Side-chain changes in a nanobody against a NUDIX protein

The target was a NUDIX domain-containing protein from Actinomycetes: MSTPHRPSARVLLVDEQDRLLLFLDGLKEKFWLTPGGGIDPGETVEEAALRELREETGLIVAPDSLGAVVATTSGYYLADWDGVIRSATDTYFFVRTAHFTPDTSGFTDYERETVQEHRWWTPAEIADAPPSVVPWGLAGLLPGLLAGRMPAAPVALPWHHPGVTP

The starting nanobody, numbered sequentially rather than by an antibody scheme, was: QVQLVETGGGLVQPGGSLRLSCTASGFTFSDSDMHWVRQAPGKGLEWLSGIDGDSGEAFYADSVKGRFTISRDNAKNTLYLQMNSLQPDDTAVYFCAKRVDSYLHPGMMYWGQGTQVTVSS

Here is the predicted structure of the unmutated complex.
């Protein structure tokens, strides 16, 4: 039996000052993550990206404004809820917006326990970002996106753990 | 930086035993749930065993229950897998793994580079 797969949709969301929105998430170890999450049954990756933006930030983006996929990551994880190893693919879109304060009122009480804060990171901060900022490789990707240079095909970025290609 | 390093693999005859070790650094080992996972040639990843950081309770996949024993030594930041009654189907690369609690990105995982176990006559 093949390893089950869990696809996710994520958004590199930047404001008019080129600052990137990240959420600090985790209980013991914490990571700065883009808005996004798992793709629901019957949902396209684009629909998931739009839904996750609305749920996690309150931002409503027209489907036509989402643009092309700019990056992907792939890896493996052990699911907390059932102990099953899954492969994962995160699909990244790039979206510009006016600056805003994310509306997290759509989080459940459980989500509020792990998501600690949000922050709009400057390009300089991303260039020097610690390994806790995910996706890895963002420092190399983001300057071109900010300059309006979209990659010809999605860029494969490293999965966020050392050294293992199963 | 989190690091996990597996050792103790090798060639063993059917019916034999091996003990794998995983040395951990870069996090509070004693608080962390730890796992063993393997990948046989041409196959997907298979979860084998886990040990809870808080309670020390151990859990096993049916395929290894009764033959494999997970344990930990928190003073040495080391996770162990004792493997008994090994058979050719146990041939695989064995990885230790640590999961991170995260809602926005389930499956934040740290993996070692793995250690090869080969069971053959």

All structures and shifts in binding described here were predicted by computation, and none was measured.

The first trial changed L104→I in the binder's CDR3 loop, with the starting design as the reference. The leucine lay against target F23, D25 and V115, and its backbone hydrogen-bonded to target R10 and D25. The change was predicted to impair binding. The variant could not be placed reliably on the target, so there were no new contacts to explain why.

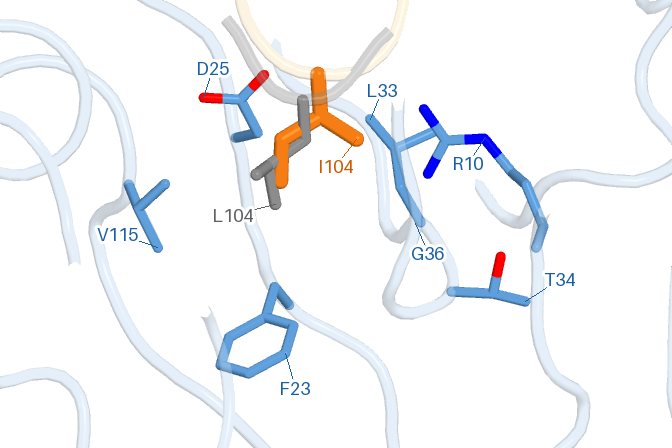
L104→I beside target R10, F23, D25 and V115, with the old side chain gray, the new one orange and target residues blue. Here and below, any dashes link polar atoms that lie close in one sampled model; the text counts only contacts that most of the models share.

The second trial made R99→D, also in CDR3. The arginine rested on target L78 and D80 and formed a salt bridge with the latter. The calculation disfavored the change, and the reference stayed. No dependable structure emerged, but aspartate plausibly lacked the arginine's reach and may also have been repelled by target D80.

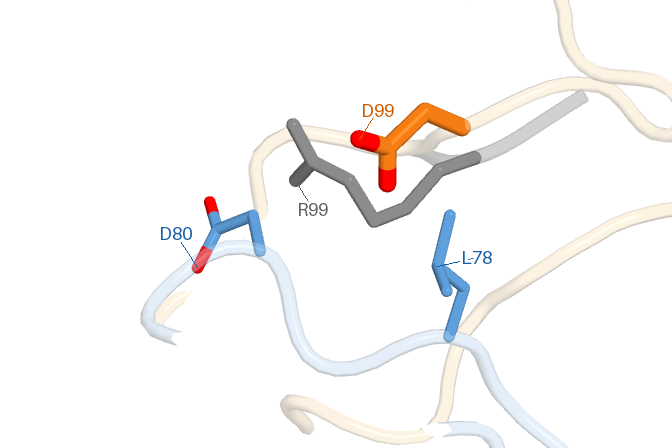
R99→D with target L78 and D80.

Next came S102→V in CDR3, where the serine had hydrogen-bonded to target D25. This change was predicted to improve binding, and the variant became the reference. Valine gave up the hydrogen bond and settled against target D25, G26 and L33, while binder V100 lost contact with target E29. Nonpolar packing near the target's strands was apparently worth more here than the hydroxyl's bond.

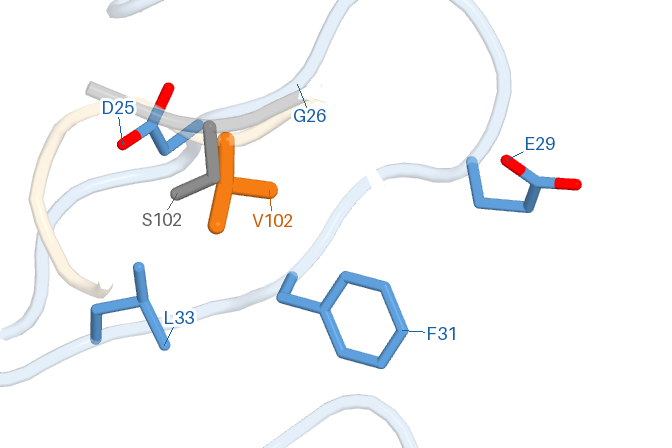
S102→V among target D25, G26, F31 and L33.

With V102 in place, the fourth trial tested L104→A. The leucine now touched target L33 as well as F23, D25 and V115, and kept its backbone bonds. By the model, the alanine variant was less likely to bind. Its position on the target was uncertain, though a methyl group would probably leave much of the leucine's space empty.

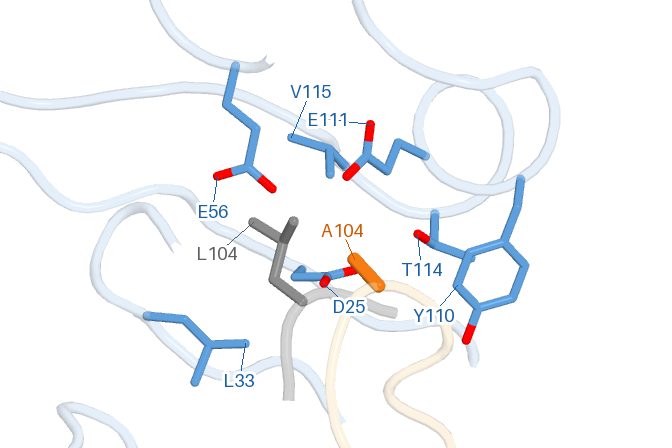
L104→A near target D25, L33, E111 and V115.

The fifth trial applied L104→I to the same reference, replacing the leucine that sat among target F23, D25, L33 and V115. The change was expected to reduce affinity and was dropped. The model offered no trustworthy arrangement of the complex. Isoleucine matches leucine in size but branches nearer the backbone, which may have been awkward in this version of the loop.

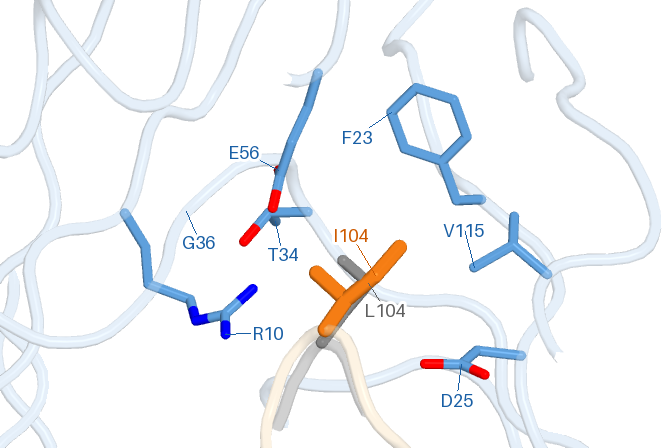
L104→I with target R10, F23, D25 and V115.

The sixth trial was R99→L. In the reference, this arginine hydrogen-bonded to the target's backbone at L78 and A79. Leucine was predicted to destabilize the complex, and its contacts could not be assigned with confidence. Neither leucine nor aspartate can ordinarily donate a side-chain hydrogen bond, so both results suggested a need for a long donor at this position.

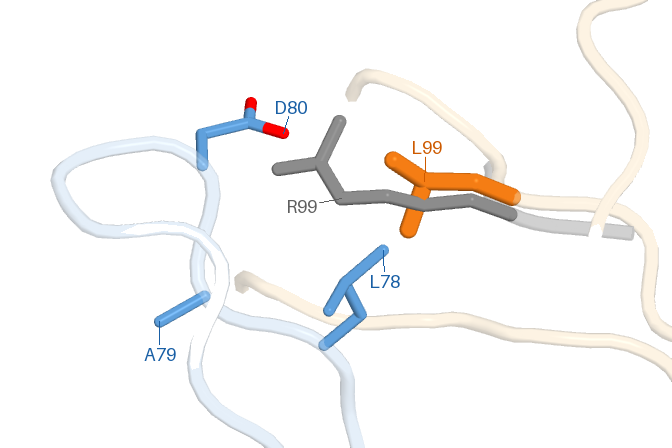
R99→L next to target L78, A79 and D80.

In the seventh trial, Y103→S replaced a CDR3 tyrosine that leaned on Y110 and E111 in a target helix and bonded through its backbone to target D25. The calculation favored the change, and S103 joined V102 in the reference. Serine kept those contacts and added a hydrogen bond to target T114. Elsewhere, binder V100 and Y110 reached target E29, binder L104 reached target E111, and binder D31 lost its backbone bond to target K28. A small polar residue may have let the loop sit more comfortably against the helix.

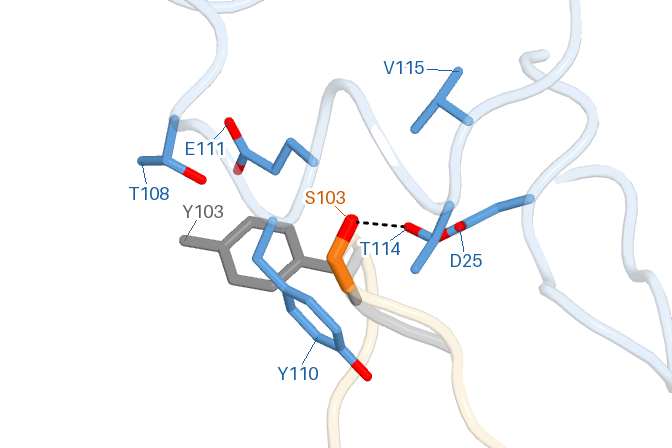
Y103→S alongside target D25, Y110, E111 and T114.

The eighth trial changed the binder's own Y110→I, at the end of CDR3, where the tyrosine touched target E29 and F31. The change was predicted to improve binding greatly, so the reference now carried V102, S103 and I110. Isoleucine touched the same target residues, and the differences lay elsewhere. Binder F27, L45 and W47 gained contacts with target E29, I85 and D82, respectively, while binder V100 left target E29 and binder L104 left target L33. Perhaps the more compact side chain allowed CDR1 and the framework to seat better, although the local contacts did not explain so large an effect.

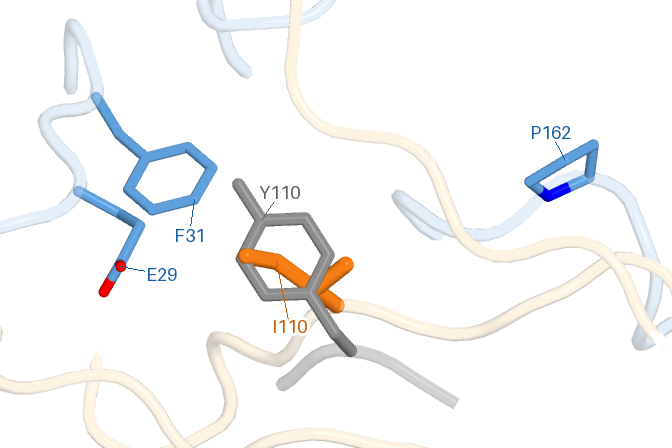
Binder Y110→I with target E29, F31 and P162.

The ninth trial, G107→D, gave a side chain to a CDR3 glycine whose backbone hydrogen-bonded to target H160. The model rated this variant less likely to bind, and glycine was retained. Aspartate pressed against target Y77, A88 and W159, but the backbone bond disappeared and the carboxylate lay close to target D90. Other contacts shifted in both directions. Repulsion between the acids and the missing bond probably outweighed the added packing.

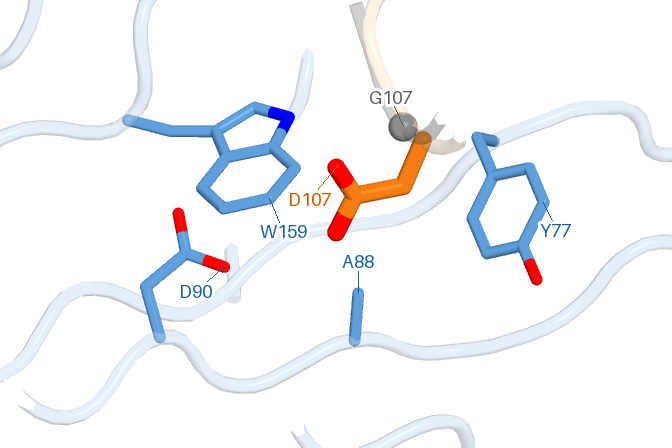
G107→D amid target Y77, A88, D90 and W159.

The tenth trial made S103→W, replacing the serine that touched target Y110 and E111 and hydrogen-bonded to target T114. This was expected to reduce affinity sharply. Tryptophan kept the packing and the backbone bond to target D25, but hydrogen-bonded to target E111 instead of T114, and binder L104 lost its contact with target E111. Together with the tyrosine result, this suggested that a bulky ring hindered the loop's fit beside the helix, even when it found a hydrogen bond of its own.

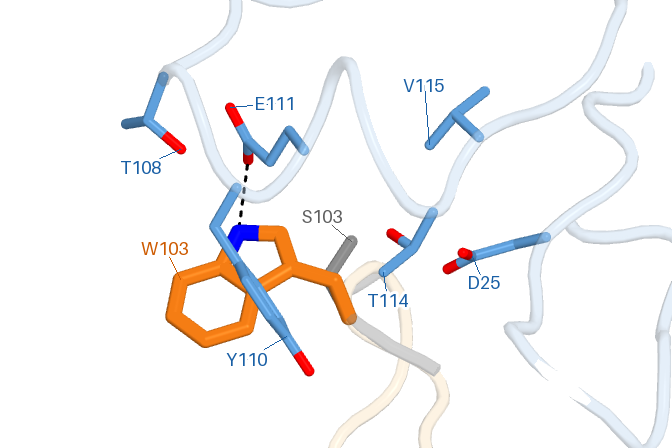
S103→W facing target D25, Y110, E111 and T114.

In the eleventh trial, K98→R altered the base of CDR3, where the lysine lay against target E29 in a salt bridge. Arginine was disfavored by the calculation. It preserved both the contact and the bridge, while binder W47 lost its contact with target D82. The contacts explained little, but keeping the positive charge was evidently not enough.

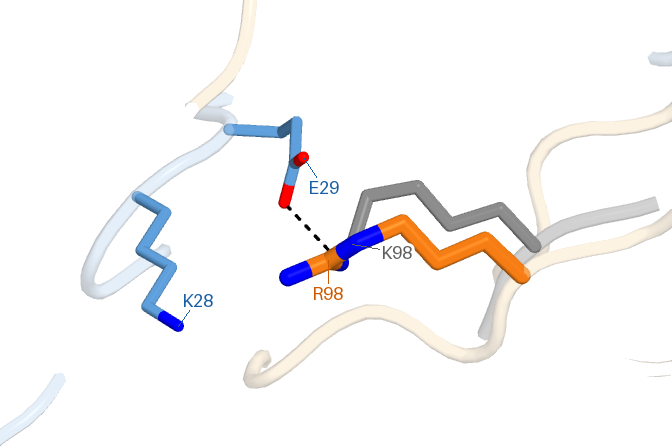
K98→R by target K28 and E29.

The twelfth trial tested V100→Y at a CDR3 valine that rested on target F31. The change was predicted to destabilize the complex and was not kept. Tyrosine reached target E29 as well as F31, and gains elsewhere included a salt bridge from binder R99 to target D80. However, binder F27, H35 and W47 parted from target E29, W81 and D82, respectively. The larger residue may have shifted the nanobody, adding local contact at the expense of its hold on the target's W81 loop.

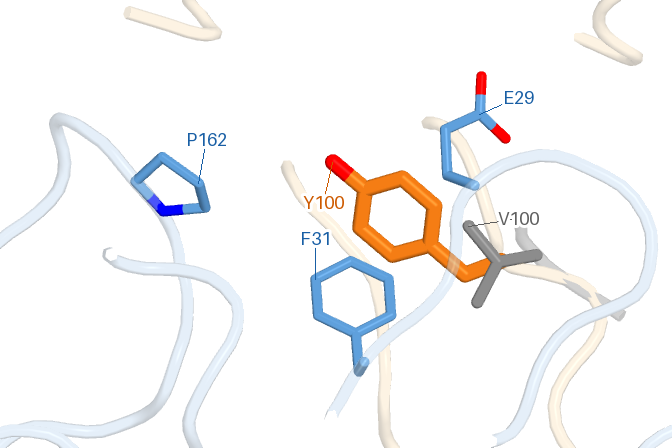
V100→Y with target E29, F31 and P162.

The thirteenth trial was M108→V, at a CDR3 methionine that spanned target F31, V134 and H160. Predicted binding was essentially unchanged, and the reference kept methionine. Valine touched only target F31, which implied that the longer reach to V134 and H160 contributed little on balance.

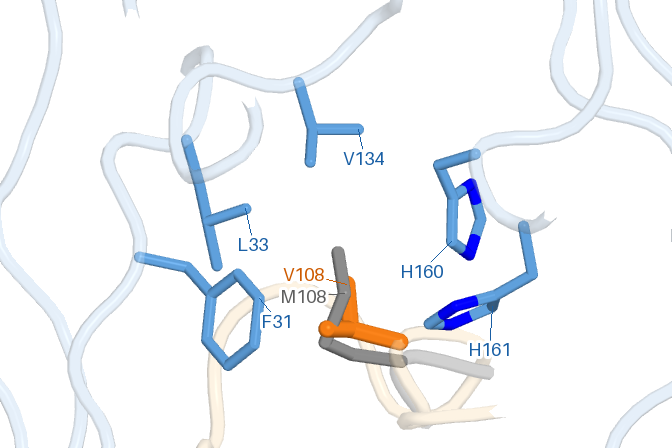
M108→V near target F31, V134 and H160.

The fourteenth trial made L104→I in the reference carrying V102, S103 and I110. Here the leucine touched target F23, D25, E111 and V115. The calculation had no clear preference, so leucine stayed. Isoleucine preserved the backbone bonds to target R10 and D25 and traded target V115 for L33 and E56. Since the same change had been disfavored earlier, the intervening changes at binder positions 103 and 110 may have made room for it, though their roles were not separated.

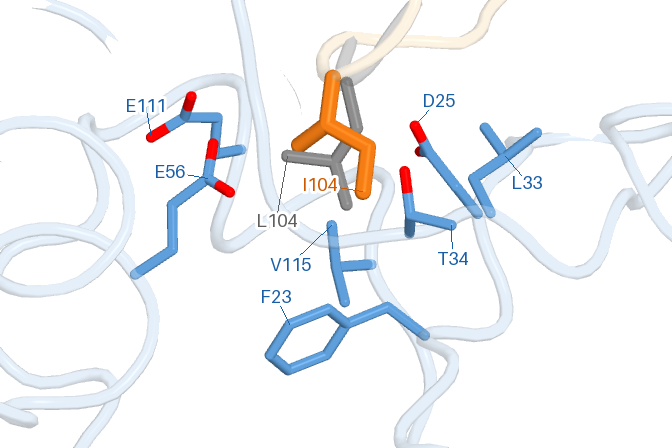
L104→I among target F23, D25, L33, E56, E111 and V115.

The fifteenth trial changed V100→M, replacing the valine that lay on target F31. Methionine was predicted to impair binding severely. It touched target E29 and F31, and binder R99 gained a salt bridge to target D80, but binder H35 and F59 lost target W81 and binder W47 lost target D82. Both longer residues at position 100 thus cost contacts with the same target loop, a likely source of the penalty. Bulk alone could not explain why methionine fared worse than tyrosine.

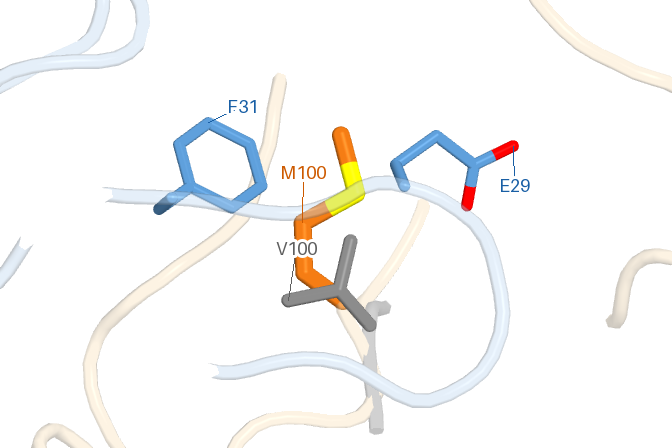
V100→M beside target E29 and F31.

The best design of the series combined S102→V, Y103→S and Y110→I. It was predicted to bind far better than the start, with moderate confidence in its modelled interface. Its sequence was: QVQLVETGGGLVQPGGSLRLSCTASGFTFSDSDMHWVRQAPGKGLEWLSGIDGDSGEAFYADSVKGRFTISRDNAKNTLYLQMNSLQPDDTAVYFCAKRVDVSLHPGMMIWGQGTQVTVSS

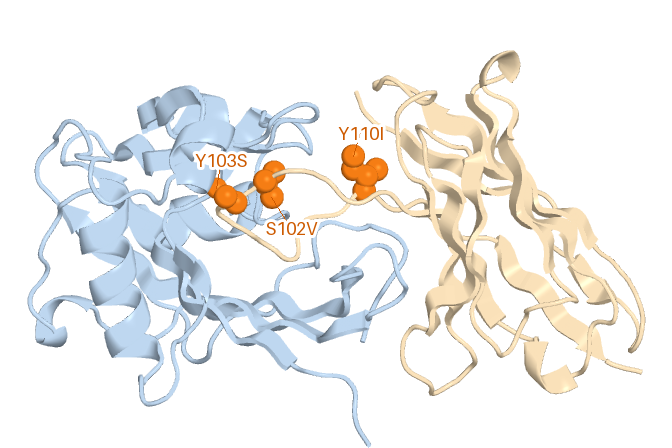
The final complex, with the target pale blue, the binder pale orange and the side chains from S102→V, Y103→S and Y110→I as orange spheres.

The predictions favored an interface carried mainly by CDR3, with compact side chains at several key positions. On the binder, these were valine at 100 against target F31, valine at 102 beside target D25 and F31, a small hydrogen-bonding serine at 103 facing target T114, and isoleucine at 110 against target E29 and F31. Binder 104 was best served by leucine near target F23 and V115, with its backbone bonded to target R10 and D25. Isoleucine was tolerated there only in the best design, where binder 108 also accepted either methionine or valine.

The calculation also preferred binder K98 paired with target E29, binder R99 donating hydrogen bonds to the backbone of target L78 and A79, and glycine at binder 107. Binder H105 hydrogen-bonded to target D90, and binder H35, W47 and F59 covered the target's stretch from L78 to I85, though none of these was varied. The changes to avoid in the binder, by the model, were large aromatics at 103, long side chains at 100, alanine at 104, an acid at 99 or 107, leucine at 99 and even arginine at 98. Extra contacts at one residue were a poor guide to predicted affinity when they came with losses around target W81 and D82.